# A nanobody against a DUF433 domain-containing protein from Moorena

The starting design is a nanobody that reaches its target, a DUF433 domain-containing protein from an unclassified Moorena, with all three CDR loops. The structures and the effects on binding described here are computed predictions, and none has been measured.

Target sequence: MSIQQITTEYIAIDPDYCYGKPRIAGTRMPVAAIAEMYLEMKESLEEIAHKYDLSLAQVHGAMAYYTKGNREQGTGNRE

Starting nanobody: QVQLVESGGGLVQPGGSLRLSCAASGFTSGYYVYAWFRQAPGKEREGVSWLLSIGGSTTYVDSVKDRFTISRHNANNTVYLQMNMLKPEDTAIYYCAARELTRLFRSPESFDYWGQGTQVTVSS

In silico complex, binder last:
């Protein structure tokens, strides 16, 4: 997978990390984990950022990437 | 092959406590959401509690908040449900369940792996 998917400087995809799933760059935190915590477990983005020592920018970047992937059917699929 | 085996159910008086265990084995590498569901006779199976394997975030259905606690012991991959202040309406078969993180739904239909269930009975 090329580096094409860095949309906000905060997201990285690498086949050797997180089973090839998108993650917050510089961490092993998958984008899908942020989405699960926010959308399904109803944690605030501020709580998530604090809990994992992430910036709000990183957490918002993960959610922006997740939302874009959903609109494009891009939930984990790569070409 | 993934297996989930529940234990710890039983008969308890209102106000009592039980701790359910779910021994999980055979999981492939990846991130999972573990959950407890329950089903009372004649009712649909409902979610009780959820735990994200990475980071340990948890959530609960409102009716059990502050009474039930889900936790996971990583060394033996056992998921627990500590149930305190039990009420007759908590009477049900309790099921341990798991799904891969990439499926973002809390409903029973989104869970791929299920235990056989353990009965919890709270006498009125």
């Amino acid at each position: 997978m090329s580096i094409q998917q860095i949309t906000t400087e905060y997201i990285a995809i690498d086949p050797d990390y997180c089973y090839g799933k998108p993650r917050i760059a510089g961490t092993r935190m998958p984008v899908a984990a942020i989405a699960e915590m926010y959308l399904e477990m109803k944690e605030s983005l501020e709580e998530i950022a604090h809990k994992y020592d992430l910036s709000l920018a990183q957490v918002h970047g993960a959610m922006a990437y997740y939302t874009k992937g959903n609109r494009e059917q891009g939930t984990g699929n790569r070409e | 092959q993934v297996q989930l085996v529940e234990s710890g159910g039983g008969l308890v008086q209102p106000g009592g406590s039980l701790r359910l265990s779910c021994a999980a084995s055979g999981f492939t590498s990846g991130y999972y959401v573990y959950a407890w569901f329950r089903q009372a006779p004649g009712k649909e199976r409902e979610g009780v509690s959820w735990l994200l394997s990475i980071g340990g975030s948890t959530t609960y259905v409102d009716s059990v908040k502050d009474r039930f606690t889900i936790s996971r012991h990583n060394a033996n991959n056992t998921v627990y449900l500590q149930m305190n202040m039990l009420k007759p309406e908590d009477t049900a078969i309790y099921y341990c369940a798991a799904r891969e993180l990439t499926r973002l739904f809390r409903s029973p239909e989104s869970f791929d792996y299920w235990g056989q269930g353990t009965q919890v009975t709270v006498s009125s």

Residues are numbered sequentially along each chain, without an antibody numbering scheme. In CDR1, S29, G30 and Y31 lie against the target's loop residue Y19. In CDR2, L52 and T59 cover a helical patch formed by target A33, M37 and M41, while S57 hydrogen-bonds to target E43, K51 and Y52. In CDR3, R99 forms a salt bridge with target E36, L101 rests on target A32, A33 and E36, and R106 reaches target E40. Each variant mutates the incumbent, the best nanobody so far, and is compared with it.

1. L to V at position 52, together with L to F at position 101, is predicted to impair binding. The two leucines cover the target's helical surface from A32 to M41, and the variant has no reliable pose. Shortening one or enlarging the other may spoil that fit, but their effects cannot be separated.

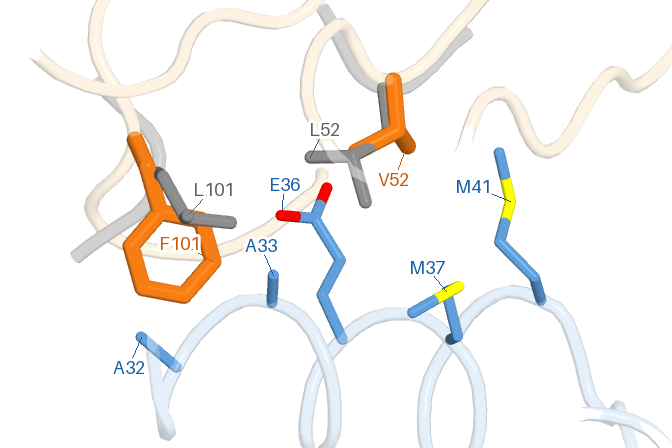
L to V at position 52 and L to F at position 101 near target A32, A33, E36, M37 and M41, with old side chains gray, new ones orange and target residues blue. Each close-up shows one of several predicted models, with close polar atoms joined by dashes; the text goes by what most predictions agree on, which may be fewer bonds.

2. With L to W at position 101, the modelled interaction gets weaker. Leucine sits against target A32, A33 and E36, whereas the tryptophan variant cannot be placed with confidence. A broad, rigid ring probably fits poorly so close to the helix.

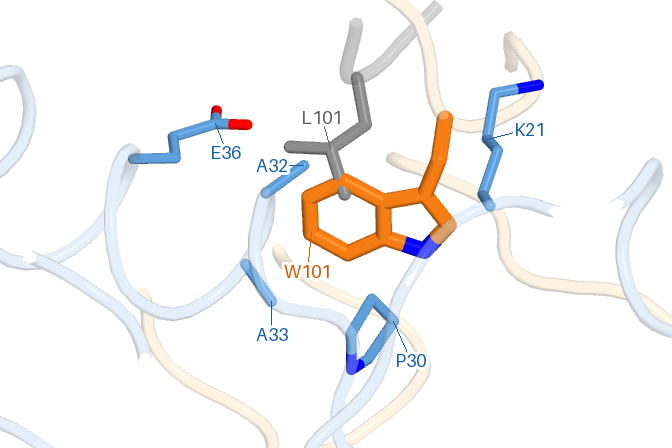
L to W at position 101, with target K21, P30, A32, A33 and E36.

3. L to I at position 51 leaves predicted binding about the same, and the incumbent stays. This CDR2 leucine only grazes target M41, so an isomer may have little to disturb, although the variant's pose is uncertain.

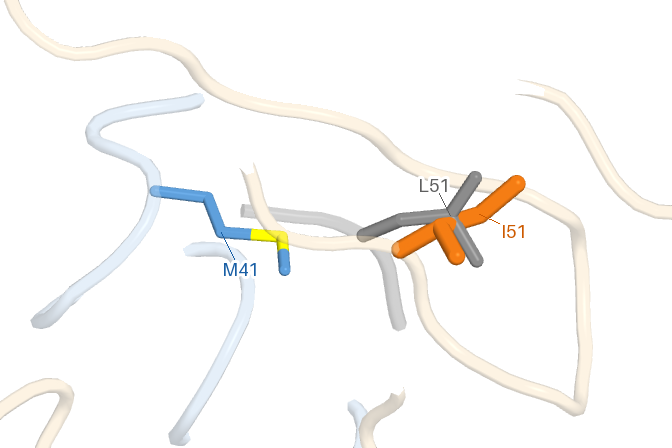
L to I at position 51, beside target M41.

4. T to I at position 59 is predicted to improve binding, and the variant becomes the incumbent. Threonine packs against target M41, and isoleucine extends that contact to K42. Replacing a hydroxyl with hydrocarbon plausibly suits both the methionine and the aliphatic stem of the lysine. Elsewhere, binder L52 trades target M41 for E36, and binder R106 comes near the like charge of K42.

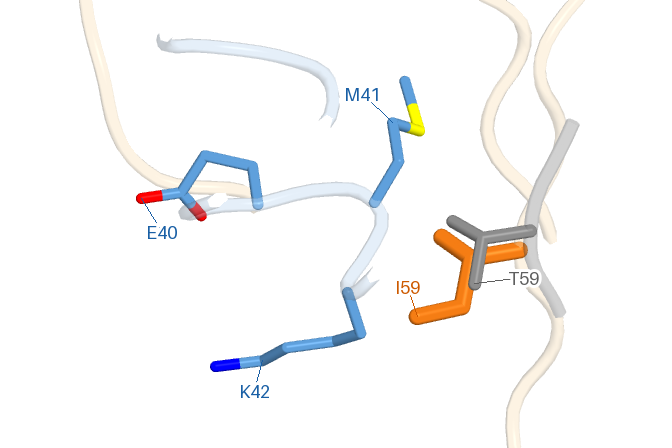
T to I at position 59, with target E40, M41 and K42.

5. The modelled interaction weakens with L to V at position 51. Leucine's marginal contact with target M41 does not explain this, and the variant has no dependable pose. Since isoleucine is tolerated, the smaller valine may give CDR2 too little support.

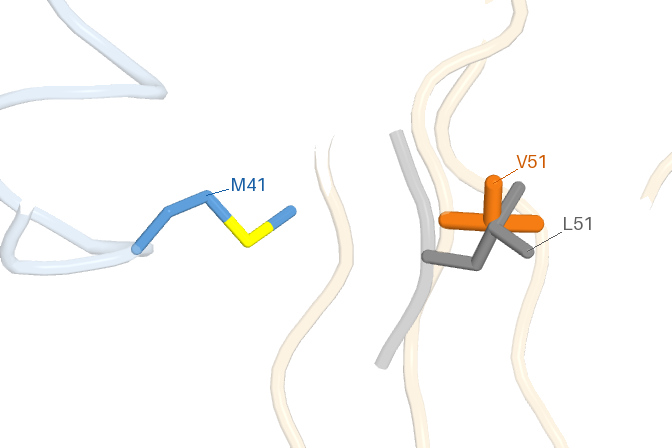
L to V at position 51, beside target M41.

6. S to T at position 29 makes no appreciable difference to predicted binding and is not kept. Both residues pack against target Y19, and the added methyl group finds no new partner.

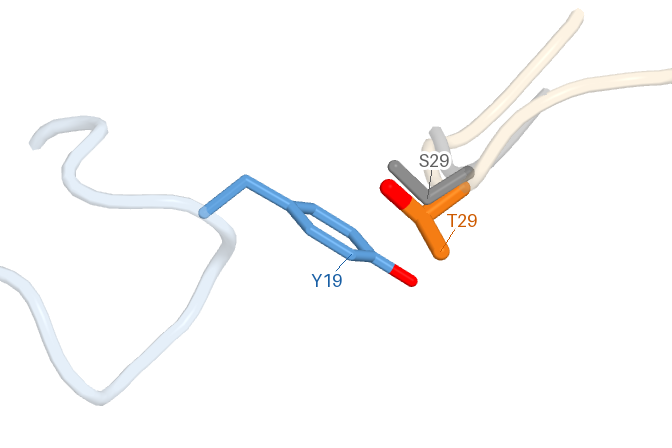
S to T at position 29, beside target Y19.

7. S to D at position 29, combined with G to P at position 30, strengthens the modelled interaction, and both mutations are carried forward. Aspartate keeps the contact with target Y19, while proline packs against that tyrosine in place of glycine's backbone hydrogen bond. Binder Y31 gains packing on target C18 and K21, and L52 on M37, though L101 leaves E36. Proline may stiffen CDR1 and aspartate may complement the positive K21, but neither can be credited alone.

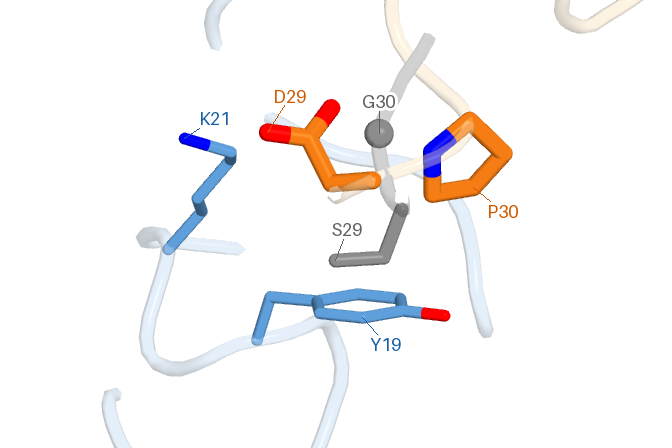
S to D at position 29 and G to P at position 30, with target Y19 and K21.

8. L to M at position 51, paired with G to E at position 55, is predicted to impair binding severely. The original residues only brush target M41 and Y52, respectively, and no trustworthy pose emerges for the variant. Either mutation could distort CDR2, as glycine permits backbone angles that other residues resist.

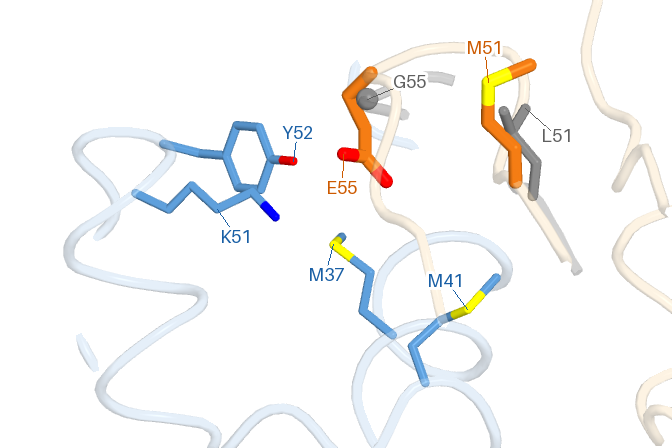
L to M at position 51 and G to E at position 55, with target M37, M41, K51 and Y52.

9. With T to L at position 28 and F to V at position 105, the modelled interaction gets much weaker. Position 28 hardly meets target Y19 before or after. At position 105, the backbone hydrogen bond to target E40 gives way to a glancing contact. Valine's branching may constrain the backbone unfavorably, although the other mutation could also contribute.

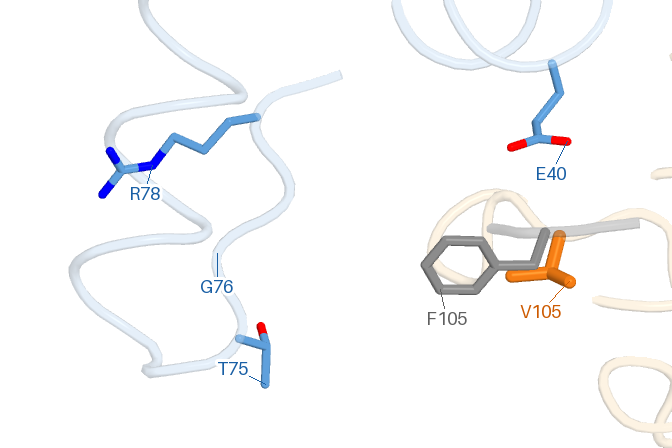
F to V at position 105, with target E40, T75, G76 and R78.

10. L to N at position 101 causes a large drop in predicted binding. Leucine packs on target A32 and A33, and with asparagine the pose becomes uncertain. The amide is similar in shape but polar, and alanine side chains offer it no hydrogen bonds.

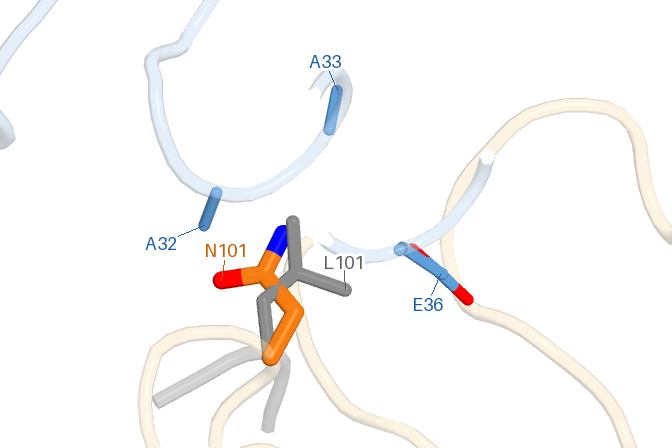
L to N at position 101, with target A32, A33 and E36.

11. V to H at position 33 is predicted to impair binding greatly. In the incumbent, this CDR1 valine packs against target E36 and M41. The variant lacks a credible pose, perhaps because the larger, polar ring does not fit the same space.

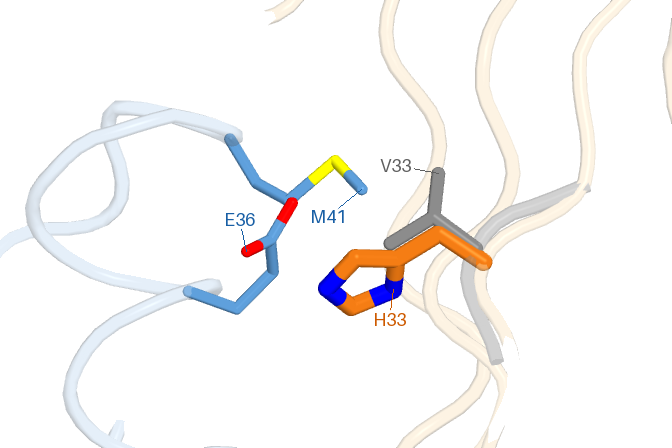
V to H at position 33, laid onto the earlier design's pose, with target E36 and M41.

12. The modelled interaction is far weaker with L to M at position 101. The contact shifts from target A32 and A33 to A33 and E36. Binder L104 also gains E36, while I54 loses target P30. Taken with the tryptophan and asparagine variants, this suggests that the site needs leucine's compact, branched shape as well as its nonpolar character.

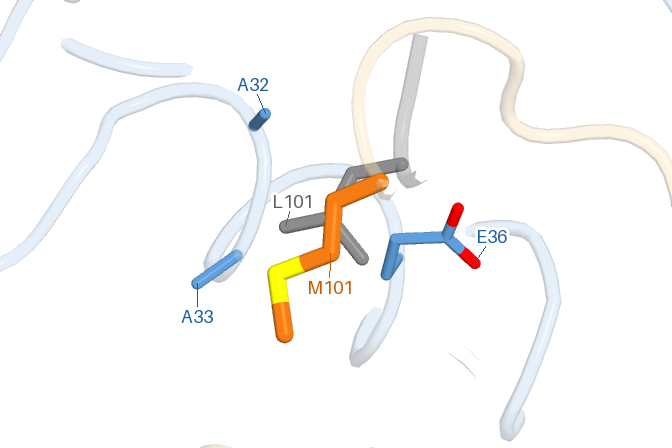
L to M at position 101, with target A32, A33 and E36.

13. F to G at position 105 is predicted to improve binding, giving a new incumbent. The backbone hydrogen bond to target E40 survives removal of the ring, and binder L101 and L104 both gain packing on target E36. The position appears to work through its main chain, and glycine may let CDR3 settle more closely on the helix.

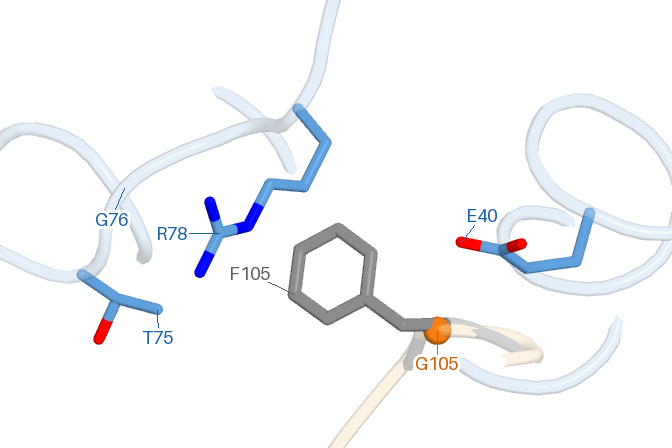
F to G at position 105, with target E40, T75, G76 and R78.

14. Predicted binding is essentially unchanged by I to V at position 54, so isoleucine stays. It packs on target P30, whereas valine meets target M29 and A33. One small nonpolar contact seems to compensate for another.

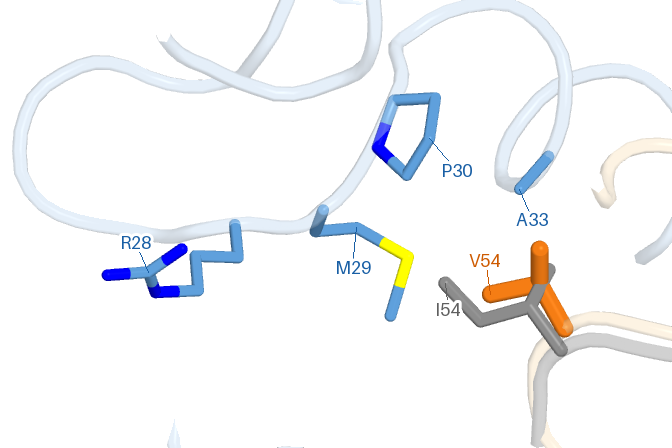
I to V at position 54, with target R28, M29, P30 and A33.

15. G to N at position 55, together with R to I at position 99, sharply weakens the modelled interaction. Glycine scarcely reaches target Y52, but arginine forms the salt bridge with target E36, which isoleucine cannot make. Losing that bridge is a plausible cause, yet the pose is uncertain and the loss of glycine may also matter.

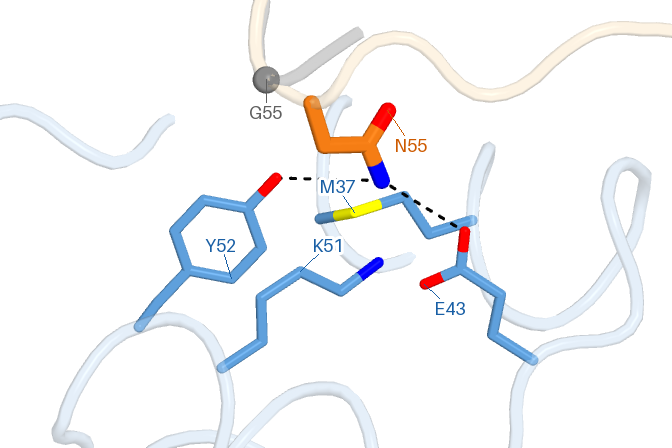
G to N at position 55, with target M37, E43, K51 and Y52.

16. S to T at position 57 is predicted to impair binding markedly. Threonine keeps serine's packing on target M41 and its hydrogen bond to K51, but loses the bond to E43. Binder I59 and R106 part from target K42 and L101 from E36, while L104 gains E40. The extra methyl group probably misaligns the hydroxyl in a tight polar site.

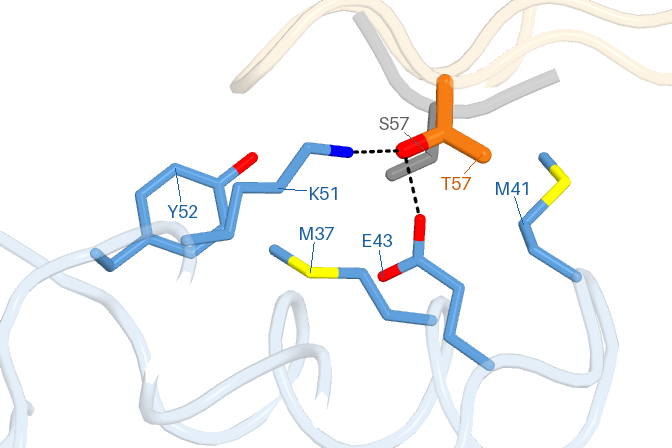
S to T at position 57, with target M37, M41, E43, K51 and Y52.

17. With E to D at position 100, the modelled interaction gets stronger, and the mutation is kept. Glutamate skims target E36, while aspartate has no persistent target contact. Binder L104 gains target L39 and E40, R106 hydrogen-bonds to the E40 backbone, and L101 loses A33. The benefit looks indirect: the shorter side chain may ease repulsion from E36 or reshape CDR3.

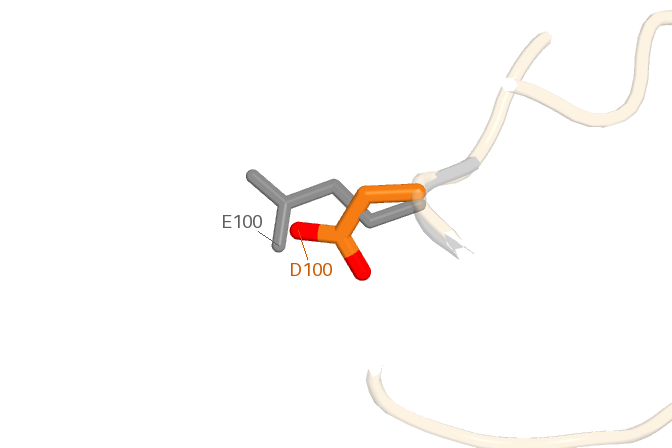
E to D at position 100, with no target residue close enough to be drawn.

18. Y to K at position 31 makes the modelled interaction much weaker. Tyrosine packs among target C18, Y19, K21 and P30, and the lysine variant has no well-defined pose. Lysine lacks the ring's broad surface and may also be repelled by K21.

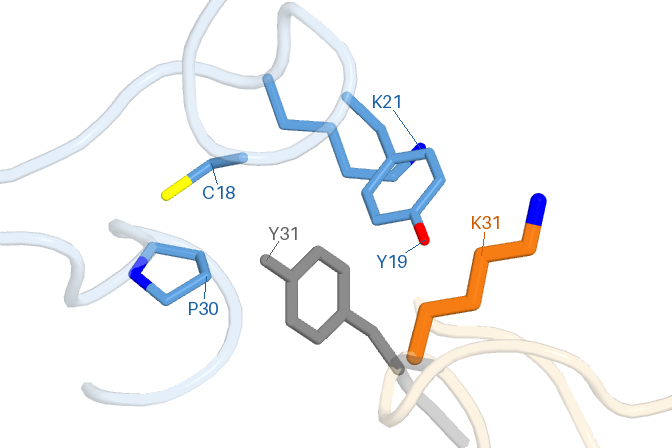
Y to K at position 31, laid onto the earlier design's pose, with target C18, Y19, K21 and P30.

The best design overall is variant 17, which carries D29, P30, I59, D100 and G105. It is predicted to bind far better than the starting nanobody, and its interface is modelled with confidence.

Final nanobody: QVQLVESGGGLVQPGGSLRLSCAASGFTDPYYVYAWFRQAPGKEREGVSWLLSIGGSTIYVDSVKDRFTISRHNANNTVYLQMNMLKPEDTAIYYCAARDLTRLGRSPESFDYWGQGTQVTVSS

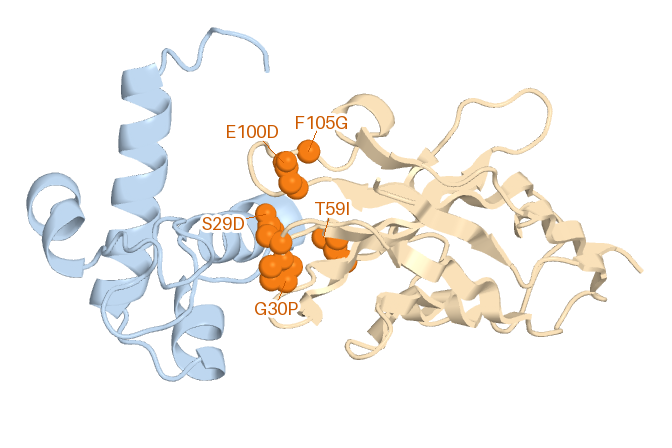
The whole final complex, with the target pale blue, the binder pale orange and side chains that differ from the start as orange spheres.

Along the target's helical surface from A32 to M41, the predictions favor closely fitting nonpolar side chains. In the final model, binder V33, W50 and I59 gather around target M41, L52 covers A33, E36 and M37, and L104 spans E36, L39, E40 and Y66. Position 101 prefers leucine to bulkier, unbranched or polar replacements, and position 33 prefers valine to histidine. At the target loop around Y19, the favored arrangement is an aromatic Y31, with binder P30 against Y19 and D29 in a salt bridge to K21.

The target's acidic residues are met by salt bridges from binder R99 to E36 and R106 to E40, and by a small hydroxyl, S57, which bonds to target E43 and K51. Within CDR3, the predictions favor the shorter acid at position 100 and a glycine at 105 that keeps its backbone bond to E40. They argue against lysine at 31, valine at 51 and even one extra methyl group at 57. Replacing G55 or R99 also looks risky, although that evidence comes only from paired mutations.